Reshaping a minibinder against an ABM domain-containing protein

An arginine projects from a helix of the target, offering a positive tip and a long hydrocarbon stem beside a nonpolar patch. The target is an ABM domain-containing protein from the Terrabacteria group, and its partner is a helical minibinder of 92 residues. All structures and binding effects here are computed, not measured, and may be mistaken.

Target sequence: MSVVKINAITVPEGKGADLEARFVGRDHDVEQQPGFESFQLLRPTAGGSRYFVVSTWVDEDAYQAWRTGQAGARHGGGNPVATGAELLEFETVTL

Starting binder: SFRREVERIAEEYIREFGIEDPEQRRLAYLAAVRAVRSGDDDAFLDFIVFYSMGMNYEGARKSYLRAGMSSEKIDRLYSQAESLAREIEENQ

Modelled complex:
């Protein structure tokens, strides 16, 4: 079952376009990882002010195989003390 | 001083994002070193990309290369960042 990982990021006012450009210029190796499905950067337009960095993976094992080779191997759930970022984790539901 | 300014900036990123991982701390220092050396107020945005993508040093390095930074400059920035991050960790 596909899983979705969202980093909800607080971005300083007026810096959205510069952030978007840096995401465009980033290293794209993640898109070649086994089990990677998609990546999206969502710009807030209404209802909230945070950017969402969204990745979708074929399953949790695929995500963890990639994630443990990256910086910040972490435990599930959000970090309630952090104010700049929040990791949200989902399973997709077939409708 | 350079060292103190880097520490102030990097530790602000670390606190704001709740960073505990040693490699992510080093990447926060990498972004901070670049900010102080270049006067680029937007170095925080570098860190946001590194953090949100779970980048390790190799990913961050490739990103800087794509932005046109020389390999030699990147290695120098990382060496400074690693040294400063290690020094601060030893004091904790």
């Amino acid at each position: 079952m596909s899983v979705v990982k969202i980093n909800a990021i607080t971005v300083p006012e007026g810096k959205g376009a510069d952030l978007e450009a840096r995401f465009v210029g980033r290293d794209h190796d993640v898109e070649q990882q086994p089990g990677f499905e998609s990546f999206q950067l969502l710009r807030p337009t209404a209802g909230g002010s945070r950017y969402f960095v969204v990745s979708t993976w074929v399953d949790e094992d695929a995500y963890q195989a990639w994630r443990t080779g990256q910086a910040g191997a972490r435990h599930g759930g959000g970090n309630p003390v952090a104010t700049g970022a929040e990791l949200l984790e989902f399973e997709t539901v077939t409708l | 001083s350079f060292r103190r300014e880097v520490e102030r900036i990097a530790e602000e990123y670390i606190r704001e994002f709740g960073i505990e991982d040693p490699e992510q701390r080093r990447l926060a220092y990498l972004a901070a070193v670049r900010a102080v050396r270049s006067g680029d107020d937007d170095a925080f945005l570098d860190f946001i990309v590194f953090y949100s993508m779970g980048m390790n040093y190799e990913g961050a390095r490739k990103s800087y290369l794509r932005a046109g930074m020389s390999s030699e400059k990147i290695d120098r920035l990382y060496s400074q960042a690693e040294s400063l991050a290690r020094e601060i960790e030893e004091n904790q």

Binder helix 3 lies against that arginine, target R22, and the nearby target residues L19 and F23. Every mutation is in the binder, and each variant is built on and compared with the running best, initially the starting design.

1. S52F with R66E is computed to be strongly unfavorable. In helix 3, S52 fits against target I9 and V53, while R66 in helix 4 hydrogen-bonds to the backbone of target G25 and R26. The variant cannot be placed reliably. Phenylalanine may be too bulky, and glutamate cannot replace arginine as a hydrogen-bond donor.

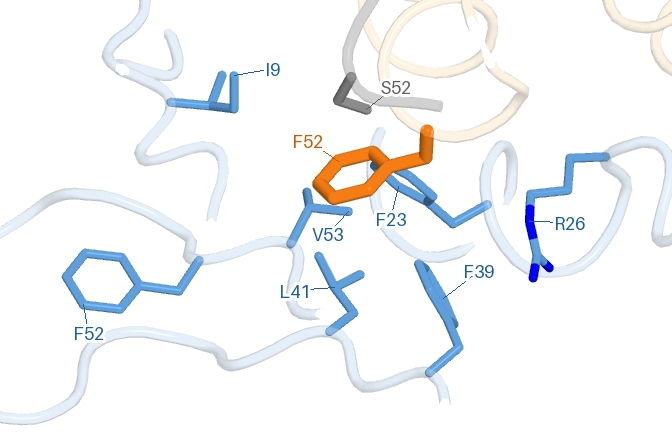
S52F overlaid on the earlier pose, with the old side chain gray, the new one orange and target residues including I9, F23 and V53 blue. These views use one predicted model apiece and draw its polar contacts as dashes; some don't hold up in repeat predictions, and the text doesn't count them.

2. With Y51W and M55Q, the modelled interaction gets weaker. The ring at position 51 in helix 3 moves from target A85 to N7, and loop residue 55 trades packing against target R26 and D27 for a hydrogen bond to D27. Binder E16 loses its backbone pairing with target T83 and G84, which may outweigh that new bond.

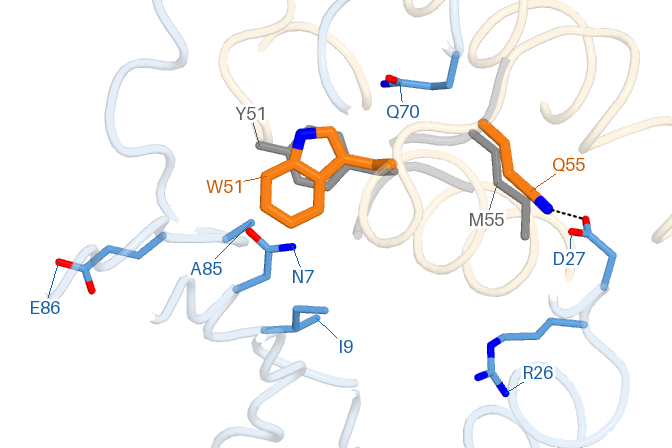
Y51W and M55Q with target N7, R26, D27 and A85.

3. D40K plus V49P is expected to hurt. Loop position 40 has little contact in either form. Proline at 49 still touches target R22 and F23, but the binder shifts and E16 loses its backbone bonds to the target. Proline lacks the amide hydrogen a helix relies on, so it may distort helix 3.

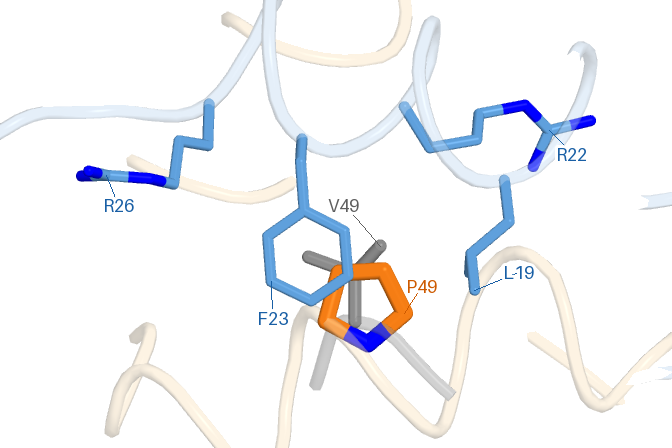
V49P beside target L19, R22, F23 and R26.

4. Together, V49I, R66K and K73R are computed to be unfavorable. Isoleucine touches target L19 instead of R26, and position 73 in helix 5 stays out of the interface. Lysine at 66 only grazes target G25 and R26, so losing arginine's hydrogen bonds there is a plausible cost.

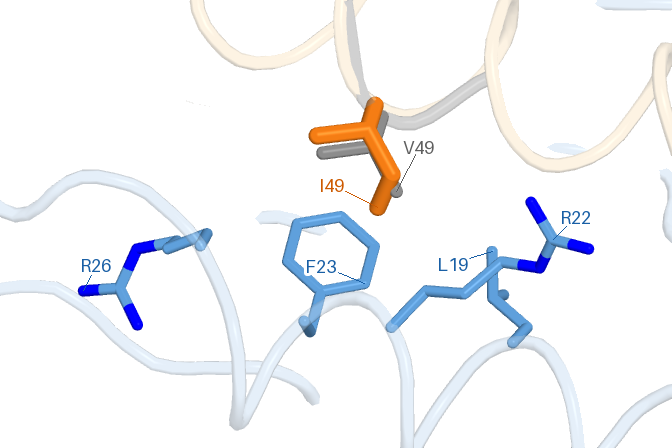
V49I among target L19, R22, F23 and R26.

5. The modelled interaction of the E23K, L45A, G54K and M55L variant gets much weaker. Originally, binder E23 and G54 contact target A71, M55 rests on target R26 and D27, and L45 in helix 3 spans target K15, D18, L19 and R22. No dependable arrangement emerges. Alanine probably leaves leucine's space unfilled, though any of these mutations could contribute.

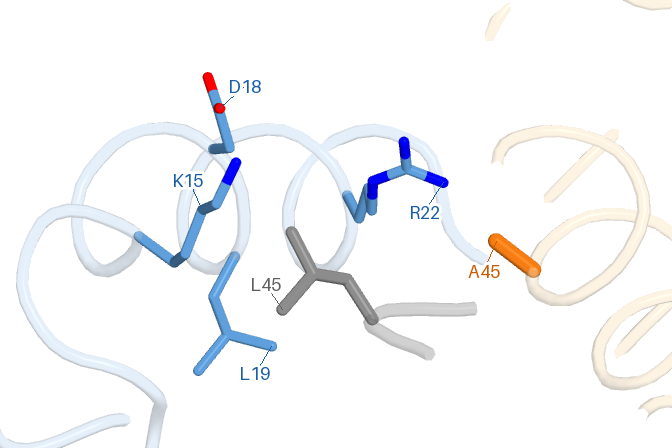
L45A overlaid on the earlier pose, with target K15, D18, L19 and R22.

6. Pairing V49D with S52L is expected to hurt badly. The model no longer settles on a binding position. Aspartate would put a charge where valine covers target F23, and burying a charge is costly. Leucine may also crowd the space serine occupies beside target I9 and V53.

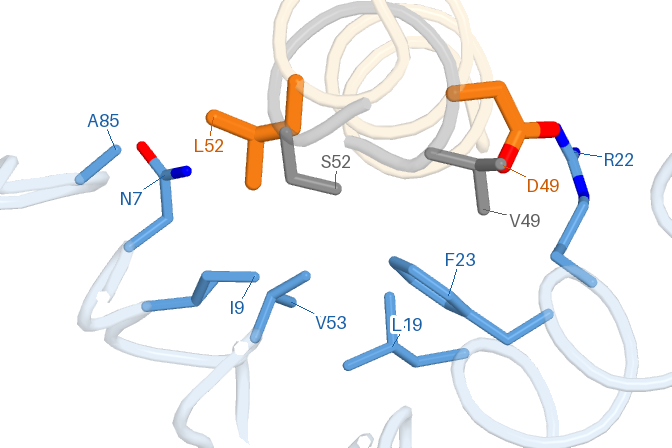
S52L and V49D with target I9, R22, F23 and V53.

7. With F44Y, G54N and K62R, the modelled interaction gets stronger, and this variant becomes the running best. Tyrosine keeps the ring contact with target P12. Loop residue 54 exchanges a backbone bond to target A71 for a hydrogen bond to the backbone of target W66, and nestles against W66 and R67. In helix 4, arginine's broad charged group pairs with both target D27 and D29, where lysine paired only with D29. Either gain could explain the result.

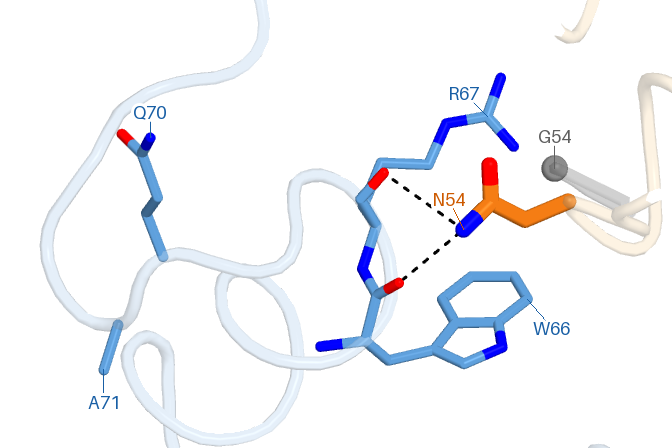
G54N near target W66, R67, Q70 and A71.

8. S52T and S63Y are computed to be favorable, and both are carried forward. Serine 52 touches target F23 and V53 in the preceding design, whereas threonine meets target strand residues N7, I9 and V53. Its extra methyl group may fill a small gap. Position 63 in helix 4 swaps a hydrogen bond to the backbone of target D27 for packing against target R22, so the credit cannot be divided.

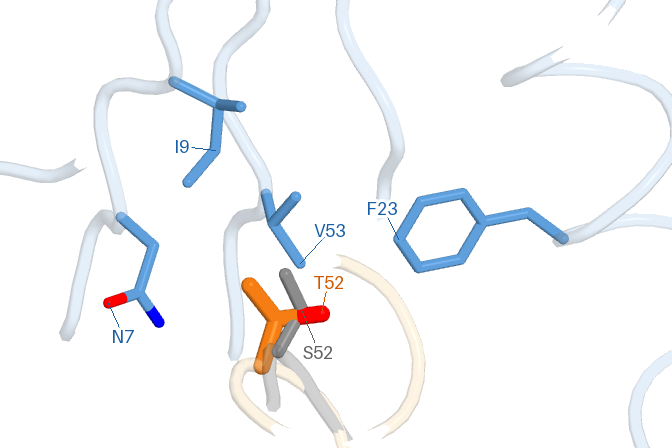
S52T against target N7, I9, F23 and V53.

9. The combination of F17L, G18P, Y44F and M53F is expected to hurt severely. In the running best, F17 in helix 1 touches target A85, Y44 covers target P12, and M53 in helix 3 reaches among target F23, R26 and F39. The variant's placement is uncertain. A rigid ring may not fit where flexible methionine does, and proline may strain the loop at 18.

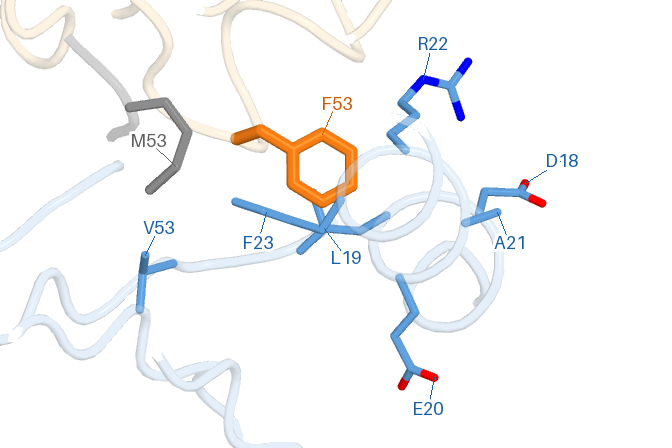
M53F overlaid on the earlier pose, with target L19, R22, F23 and V53.

10. After E7R, T52Q, R62K and R66K, the modelled interaction gets weaker. Position 7 in helix 1 makes no lasting contact, and glutamine 52 gains a hydrogen bond to target N7. However, lysine 62 loses the salt bridge to target D27, and lysine 66 retains only the bond to the backbone of target R26. Lysine keeps the charge but apparently cannot bridge neighboring groups as arginine does.

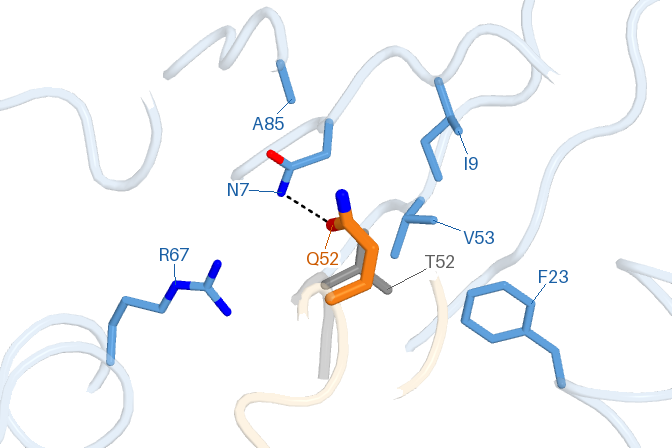
T52Q with target N7, I9, F23 and V53.

11. Y44T with M53L is computed to be unfavorable. Threonine still meets target P12, and leucine keeps methionine's partners, target F23, R26 and F39, so these contacts do not explain the decline. Binder R34 does come close to target R22, which may add some repulsion.

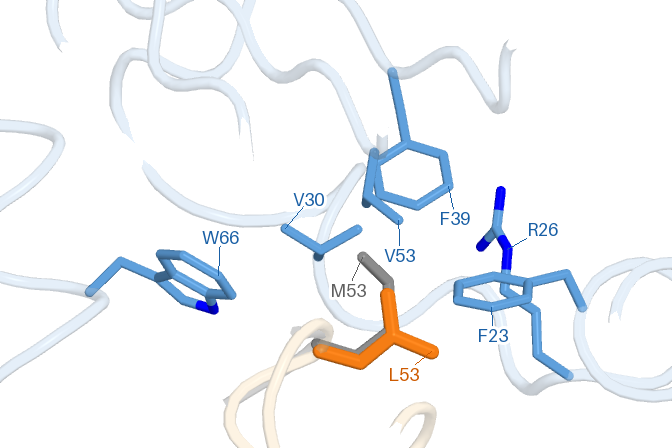
M53L among target F23, R26 and F39.

12. E11L, N56S and I88V leave the modelled interaction essentially unchanged and are not kept. They sit in helix 1, a loop and helix 5, respectively, and none holds a contact with the target before or after. Elsewhere, binder Y51 gains contact with target A85 while binder Y63 leaves target R22.

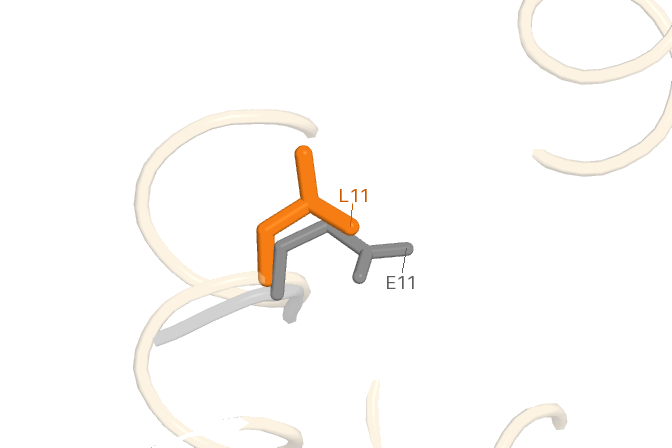
E11L, with no target residue near enough to draw.

13. A variant carrying G18H, D42Q, L45D and Y51W is computed to be highly unfavorable. It yields no trustworthy complex. Loop residue G18 has little contact to lose, but glutamine removes the charge that pairs D42 with target K15 and R22. Aspartate at 45 would replace nonpolar packing with an acid beside target D18, and tryptophan might disturb the hydrogen bond between position 51 and target R67.

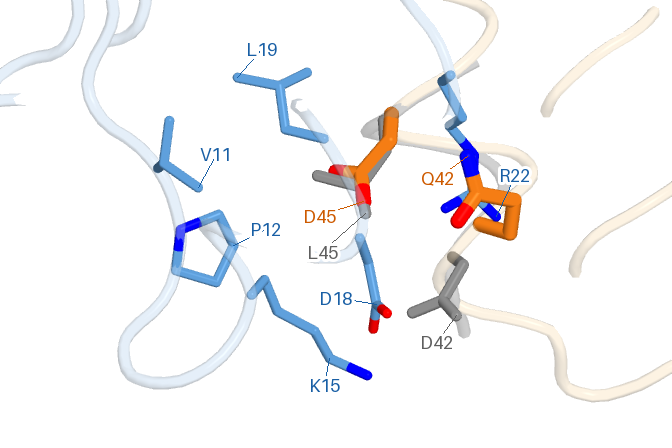
L45D and D42Q overlaid on the earlier pose, with target K15, D18, L19 and R22.

14. Y51K and Y63L are expected to hurt. Position 51 loses its backbone hydrogen bond to target R67, and leucine 63 only brushes target R22, where tyrosine packed. Lysine could be repelled by the target's R67, although either lost contact might account for the outcome.

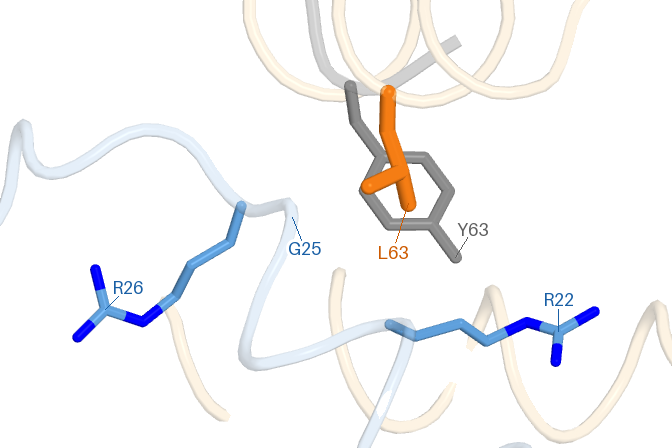
Y63L beside target R22, G25 and R26.

15. A10G, E20T, F50I and G59Q are expected to help, and all join the running best. Positions 10, 20 and 50 make no sustained target contact. In helix 4, glycine 59 scarcely reaches target D27, whereas glutamine hydrogen-bonds to target D29. That bond is the most direct explanation, though it is not tested alone. Binder D41 also settles against target P12 and K15 as binder D42 loses its salt bridge to K15.

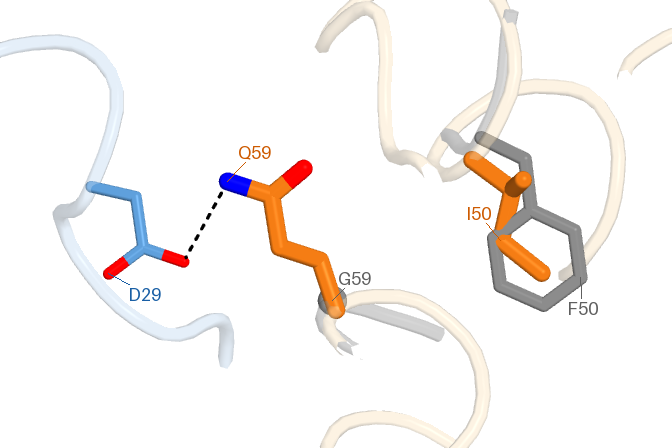
G59Q and F50I, with target D29.

16. With E16S, L45R and Y51L, the modelled interaction gets far weaker. Beforehand, E16 in helix 1 touches target G84, and Y51 both lies against and hydrogen-bonds to target R67. No convincing placement remains. Arginine at 45 would bring positive charge between target K15 and R22, while leucine at 51 lacks tyrosine's ring and hydroxyl, so both are plausible causes.

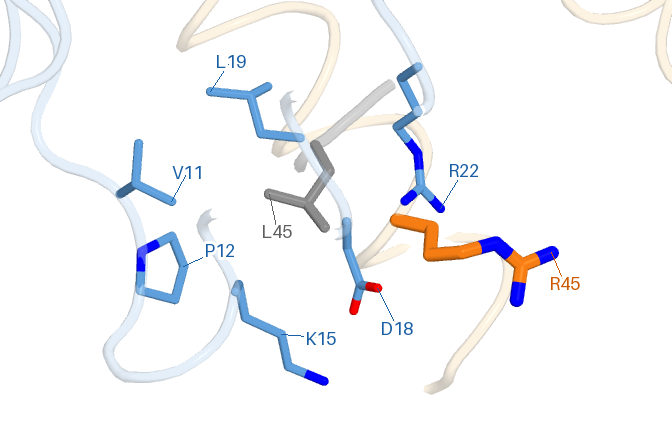
L45R overlaid on the earlier pose, with target K15, D18, L19 and R22.

The best design is variant 15, with a confidently modelled interface and a predicted interaction far more favorable than at the start. It carries A10G, E20T, F44Y, F50I, S52T, G54N, G59Q, K62R and S63Y.

Final binder: SFRREVERIGEEYIREFGITDPEQRRLAYLAAVRAVRSGDDDAYLDFIVIYTMNMNYEQARRYYLRAGMSSEKIDRLYSQAESLAREIEENQ

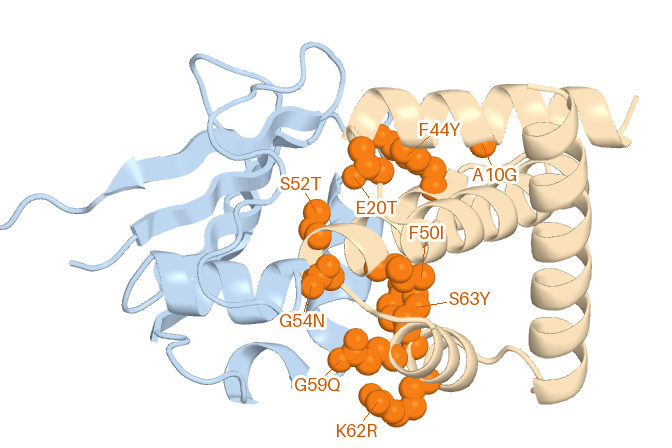
The final complex, with the target pale blue, the binder pale orange and side chains that differ from the start as orange spheres.

Against this target, the predictions favor a largely nonpolar face on binder helix 3. L45, I48 and V49 cover the patch around target L19 and F23, a compact T52 meets the target's strands, and a flexible M53 reaches target F39. Binder Y44 and Y51 flank this face, against target P12 and R67 respectively, and binder D42 and D46 pair with target R22.

Around the rim, the predictions favor hydrogen-bond donors: binder N54 for the backbone of target W66 and R67, and binder Q59, R62 and R66 for the target stretch containing G25, D27 and D29. They disfavor variants that shrink or charge position 45, put proline or an acid at 49, enlarge 52 beyond threonine, replace Y51 or M53, or use lysine at 62 or 66. Because every variant combines mutations, these preferences for single positions remain inferences.